Q: A lone tryptophan sits among the strand residues of this site on a DUF1795 domain-containing protein from Myxococcota.

The target sequence is METGAGAGTETATGTETETETQTMPRYEHTDVSFDVPRDWEDRSVVAFSVPAKPGQGMAANLVMTRDTLAAGEDLRRYGDRQLVEIARRLDGFQLHARQEITLGGQPALELRFGWRGQGGPLEQRLVFVAGRKPTVLSFTATMPRSEAARLDPVFDRILASVKLGQG

The starting minibinder is MTQPERNLRRFLRKMKREFREGGIEAEFEKDGDEFTASFEFIEDSELSPEQQERNFSFLLQMFLSELYYLLAALQ

Modelled complex:
Amino acid sequence: METGAGAGTETATGTETETETQTMPRYEHTDVSFDVPRDWEDRSVVAFSVPAKPGQGMAANLVMTRDTLAAGEDLRRYGDRQLVEIARRLDGFQLHARQEITLGGQPALELRFGWRGQGGPLEQRLVFVAGRKPTVLSFTATMPRSEAARLDPVFDRILASVKLGQG
Amino acid sequence: MTQPERNLRRFLRKMKREFREGGIEAEFEKDGDEFTASFEFIEDSELSPEQQERNFSFLLQMFLSELYYLLAALQ
């Protein structure tokens, strides 16, 4: 089921393969890396959770996802479009801040807000940063409202450590 | 059934509806400690493929962040 169905195409057209297909981008993670064809789309998701402790009930997490700017859309308009959808869908939504910041040396937009989740009041920090156009990376930190003051510095340090690739 | 389990069930039903409205069929299964989610773009949707992609990206972001939170409550 792999794009190997097009492998015959690679073989047939690939006489100049070393020149045109020689450099496949490398995907890397903490404990694994592998090569992926350049024309495949990166749909990766990254998630980290605070380990659950007995009796604590709820834990915080950080999720990174990917999206695409619409034609002619800049990051500010993208973020405002997302904010409209968030405000429409989330029960008890309250925007605490909308800030233009720098992440990994790039312009980014941060939304901080609260809402009533299914398991109780939640606080979220959502940071959009432009990757290689038209890619947008979204970092979403989620925590119980009761933990927000304690965890904000942790998320600040994580965000400050972000480094964005060239590609 | 515990309250955390009830919260998760309600959330999954809500998310299934929201994905479907965005042109995506979603299926969820929890088997012990394992959780599986699968997504499929609806082929005869009135939404364009670009609209489905945007809806999927937005909803996946919201889904994952609340899902992990609710799953942690089951521990």

How do they meet?

A: The binder's second helix lies across the target's strands and beside a target helix, with binder E66 against that tryptophan, W115. Its first helix reaches target Q118 and R89. All structures and binding effects here are computed, not measured.

Q: Binder E53 forms a salt bridge with target R43, F58 rests on target E85, I86 and R89, and A72 grazes target A52, G57 and A59. With E53Q, F58H and A72F, is binding tightened or loosened?

A: Greatly loosened, by the look of the prediction. No reliable binding arrangement emerges. Losing a charge pair and making position 58 polar could both hurt, but the substitutions cannot be judged separately.

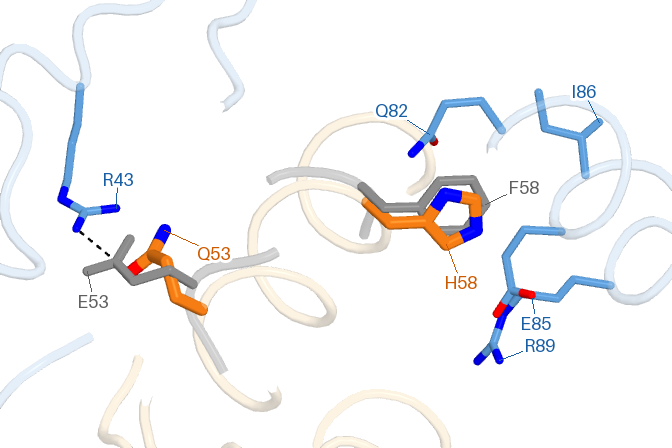
F58H and E53Q are shown near target R43, E85, I86 and R89, with old side chains gray, new ones orange and target residues blue. These views use one predicted model apiece and draw its polar contacts as dashes; only those that persist from model to model count as bonds in the text.

Q: Binder N7 hydrogen-bonds to the target's Q118 backbone, K14 brushes target R89 and Q118, and S65 makes a backbone hydrogen bond to target N61. Do N7H, K14V and S65M reduce binding?

A: Yes, sharply, in the prediction, and the binder's placement becomes uncertain. Methionine may crowd the target's strands, though either other substitution could be responsible.

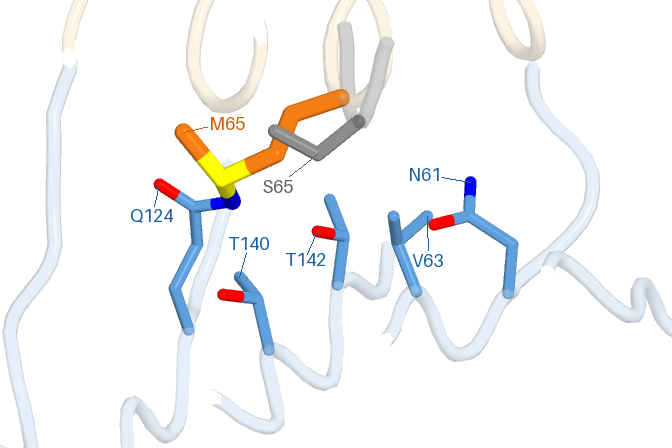
S65M is shown with target N61, V63, T140 and T142.

Q: Binder E18 pairs with target R89, S57 hydrogen-bonds to target D67 and the R66 backbone, and A72 sits lightly by target A52, G57 and A59. Is complex formation favoured or disfavoured by E18D, S57Y and A72W?

A: Predicted to be disfavoured, with no trustworthy model of the complex. A shorter acid and two bulky rings offer several possible causes.

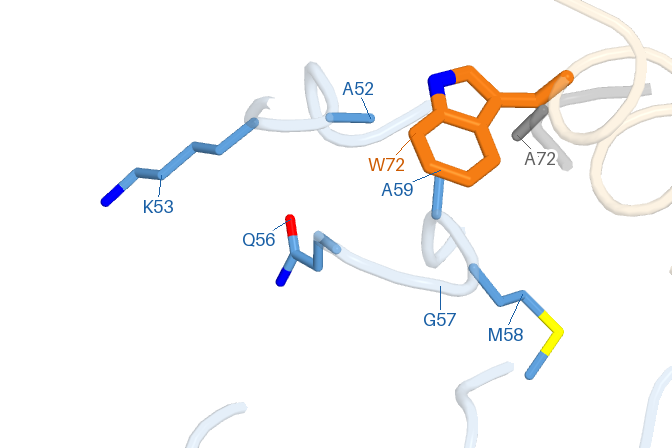
A72W is shown beside target A52, G57, M58 and A59.

Q: Binder L70 leans on target Q118. What is the expected affinity change for L70P?

A: A large predicted decrease, leaving no dependable pose. Proline lacks the backbone NH that helices hydrogen-bond through, so it probably distorts the main binding helix.

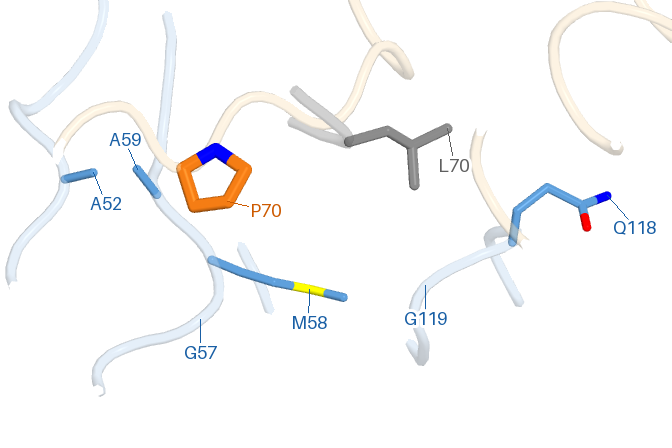
L70P, laid onto the template's pose, is shown with target A59, Q118 and G119.

Q: Binder N7 lies against target Q118 and hydrogen-bonds to its backbone. What happens to binding with N7E alone?

A: It likely goes down, according to the model. E7 only skims target Q118 and G119, and binder R10 also loses its hydrogen bond to Q118. Unlike asparagine, glutamate cannot donate a side-chain hydrogen bond, which may weaken the hold on this loop.

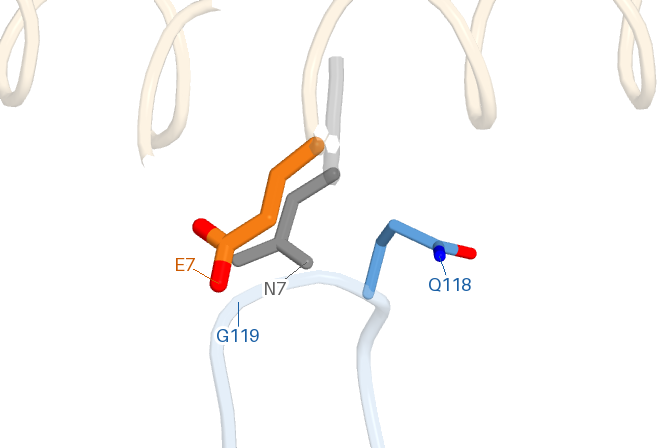
N7E is shown beside target Q118 and G119.

Q: Binder Y69 packs against target L122 and P144. With Y69I, is binding tightened or loosened?

A: Tightened, the prediction suggests, so this becomes the template for further substitutions. The binder shifts, I69 meets target A59, L122 and T142, and binder E66 gains contact with L122. Hydrogen bonds from binder R10 to target Q118 and binder Q61 to target S138 disappear. A compact, branched side chain seems to fit these strands well enough to outweigh those losses.

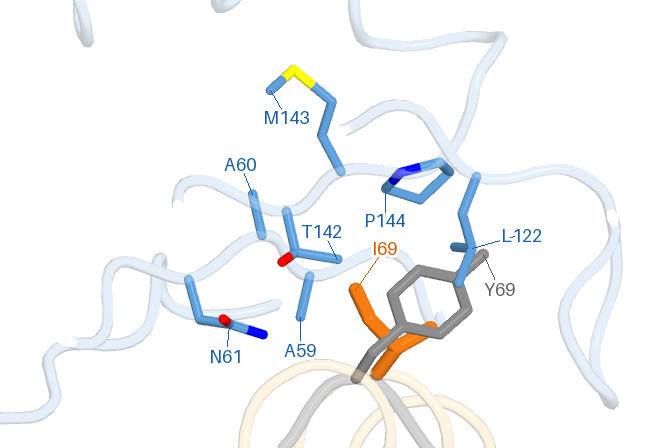
Y69I is shown among target A59, L122, T142 and P144.

Q: Binder F58 covers target E85, I86 and R89. Does F58H, on its own, reduce binding?

A: Yes, the predicted loss is large. H58 merely grazes target Q82. The binder moves, and its S57, E66 and I69 lose their packing against target D67, W115 and T142, respectively. A polar ring probably suits neither I86 nor the hydrocarbon stems of the charged residues around it.

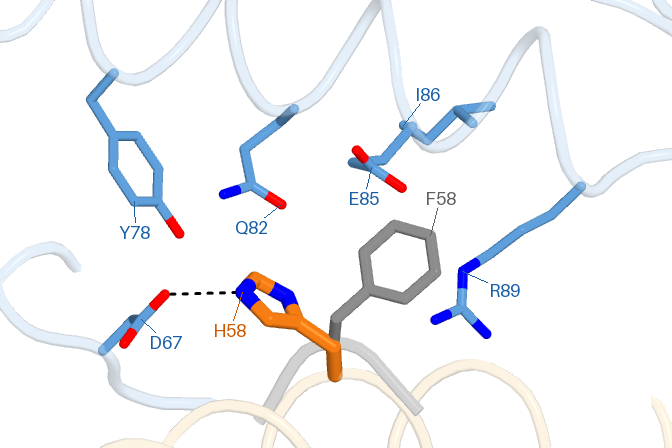
F58H is shown with target Q82, E85, I86 and R89.

Q: Binder Y68 lies on target A47 and N61. Is complex formation favoured or disfavoured by Y68W?

A: Disfavoured, as modelled. W68 keeps target N61 but trades A47 for T9, near the target's N-terminus. The double ring may be too large to settle where tyrosine does.

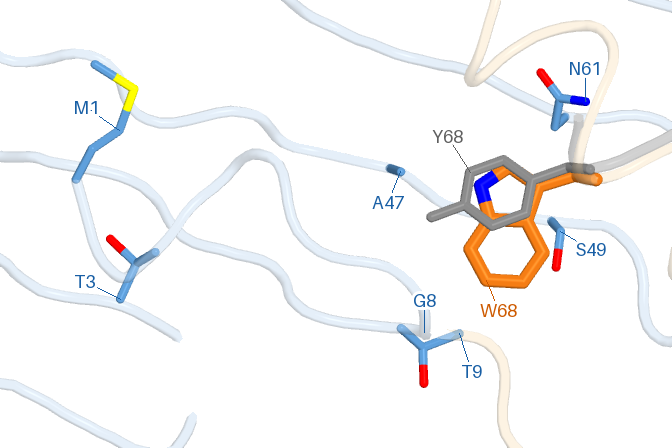
Y68W is shown with target T9, A47 and N61.

Q: Returning to binder F58, against target E85, I86 and R89, what is the expected affinity change for F58L?

A: A predicted increase, and the template takes it on. L58 keeps target E85 and I86, binder L59 picks up target R89, and binder R10 regains its hydrogen bond to target Q118. Set beside histidine, this suggests the spot needs a nonpolar side chain rather than a ring.

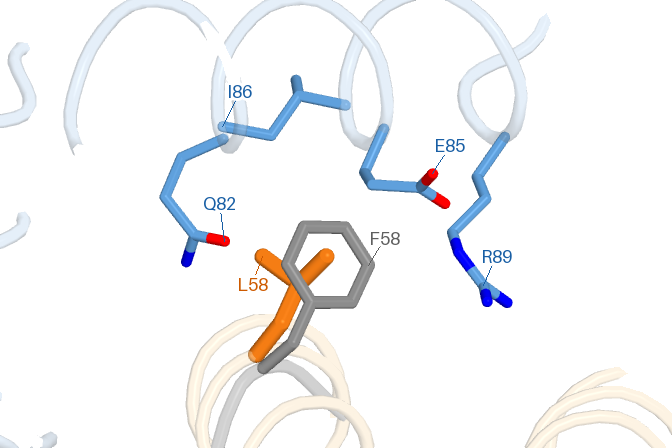
F58L is shown beside target E85, I86 and R89.

Q: Binder Y68 still touches target A47 and N61. What happens to binding with Y68F?

A: Predicted binding stays about level, so the template is unchanged. F68 keeps both neighbours and adds target V63, while binder N7 gains target G119. The hydroxyl appears dispensable.

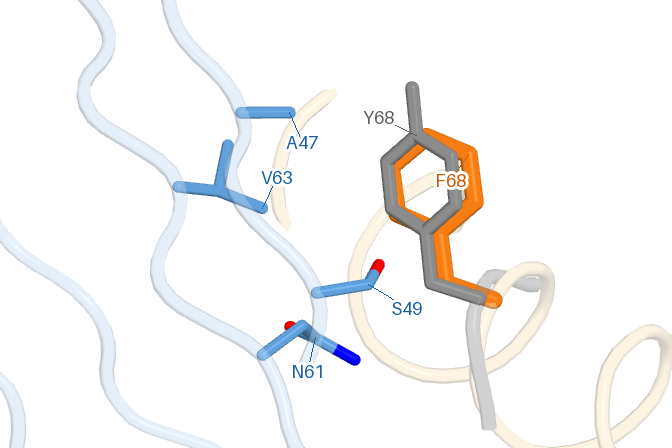
Y68F is shown with target A47, N61 and V63.

Q: Binder L60 only brushes target V45. With L60I, is binding tightened or loosened?

A: Seemingly neither, in the model, and the template keeps leucine. I60 brushes target T65 instead. Binder L59 and M62 lose their packing on target R89 and L90, respectively, at little apparent cost. Position 60 is probably too peripheral for the side chain's branching to matter.

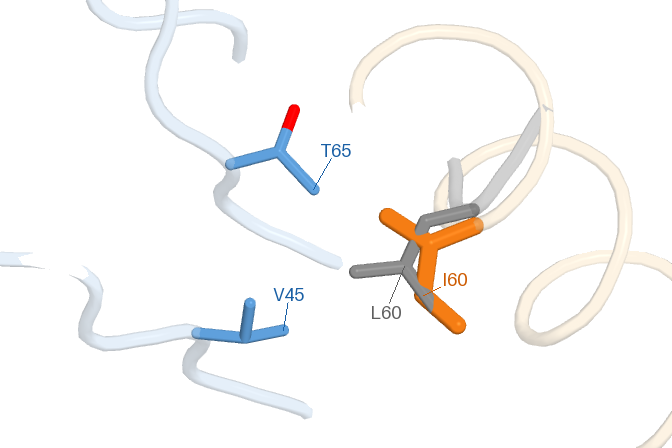
L60I is shown near target V45 and T65.

Q: Binder E18 pairs with target R89, M62 lies against target R89 and L90, and Q75 just reaches target A52. Do E18D, M62Q and Q75L reduce binding?

A: Yes, they are predicted to. D18 loses the salt bridge, Q62 keeps only L90, and L75 settles on A52. Binder I69 trades target T142 for P144, and binder A72 gains target M58. A looser hold on R89 is a plausible cause, though no substitution is isolated.

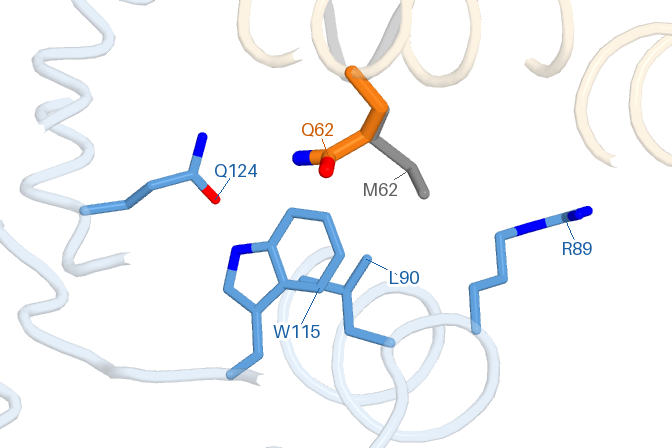
M62Q is shown with target R89, L90 and W115.

Q: Binder E53 pairs with target R43, R54 sits near the like-charged target R81, and A72 now rests on target A59. Is complex formation favoured or disfavoured by E53R, R54F and A72Y?

A: Disfavoured in the prediction. F54 packs against target Y78, R81, Q82 and E85. Y72 covers target A52, G57, M58 and A59, hydrogen-bonding to the target's Q56 and M58 backbone. But R53 only grazes target D67, and binder Q61 loses target T140. Reversing the charge beside R43 may cost more than the rings gain, although the effects are entangled.

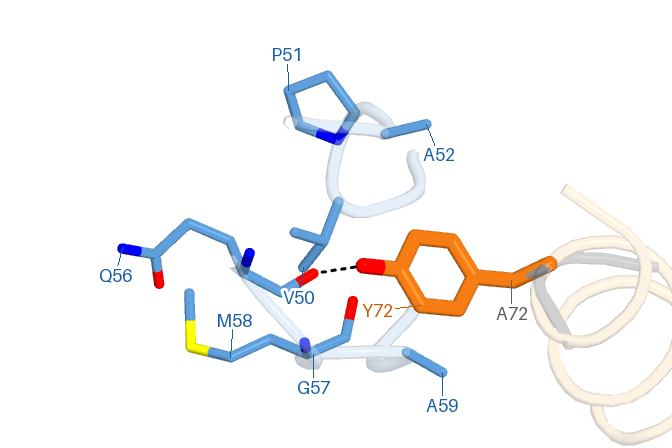
A72Y is shown against target A52, Q56, G57, M58 and A59.

Q: Binder Q61 touches target T140, S65 touches target T142 and makes a backbone hydrogen bond to target N61, and Y68 lies on target A47 and N61. What is the expected affinity change for Q61R, S65A and Y68F?

A: A predicted increase, and all three enter the template. R61 hydrogen-bonds to target Q82 and lies along target L126 and F128. A65 keeps the backbone bond, and F68 adds target V63. Binder L58 trades target I86 for R89, which binder L59 releases, and binder S57 loses its bond to target R66.

Arginine's long stem and polar tip plausibly suit this mixed surface, and alanine favours helices. Y68F alone makes little difference, which points toward the other two without separating them.

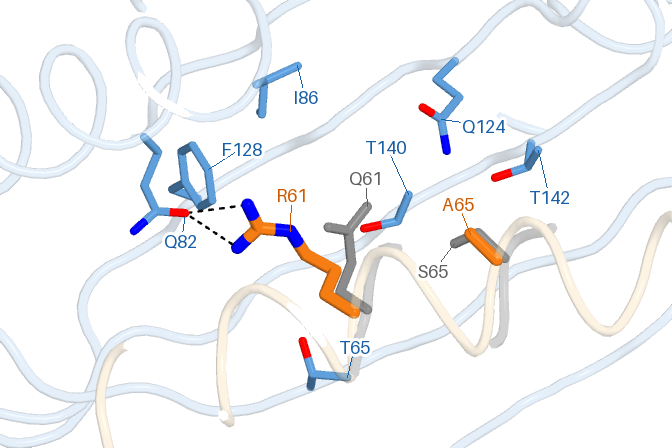
Q61R and S65A are shown with target Q82, F128, T140 and T142.

Q: Binder L59 and L60 lightly touch target R89 and V45, respectively, and L70 leans on target Q118. What happens to binding with L59G, L60N and L70R?

A: It likely falls steeply, by the prediction, so the template stands. G59 and N60 make no lasting target contact, and R70 only skims target Q118, G119 and L122. Binder M62 and L64 gain target L90 and V45, but the salt bridge from binder E18 to target R89 goes, as does binder I69's contact with target L122. Removing these leucines, especially for flexible glycine, may destabilize the helix.

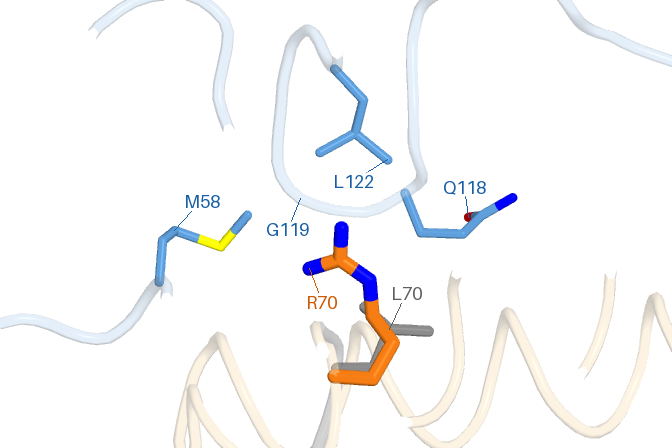
L70R is shown near target Q118, G119 and L122.

Q: Which design is best overall?

A: The one carrying F58L, Q61R, S65A, Y68F and Y69I. It has a confidently modelled interface and is predicted to bind far better than the start.

Its sequence is MTQPERNLRRFLRKMKREFREGGIEAEFEKDGDEFTASFEFIEDSELSPEQQERNFSLLLRMFLAELFILLAALQ

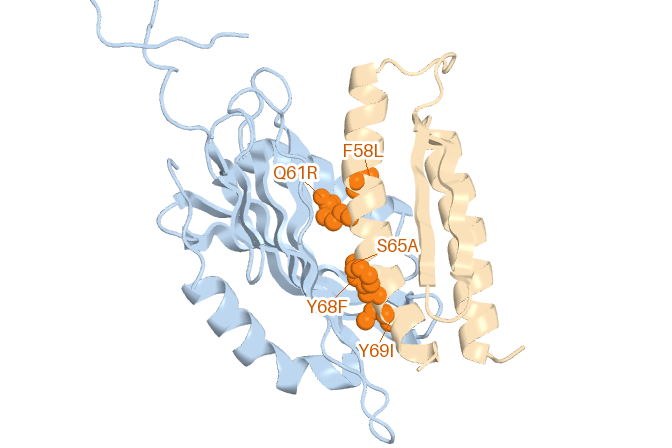
The final complex is shown with the target pale blue, the binder pale orange and the substituted side chains as orange spheres.

Q: What does this target want from a binder?

A: The predictions favour an intact helix with moderately sized nonpolar side chains: leucine at 58 against the target's helix, isoleucine at 69 on target L122 and T142, and phenylalanine or tyrosine at 68 over target A47 and N61. Arginine at 61, reaching target Q82, and alanine at 65 are favoured as a combination.

Around that core, the best design keeps binder N7, R10, E66 and L70 on target Q118, and binder E18 and E53 paired with target R89 and R43. Designs altering those acids fare worse, though always alongside other substitutions, as do those with a ring at 72. The predictions argue most directly against proline at 70, histidine at 58, tryptophan at 68 and glutamate at 7.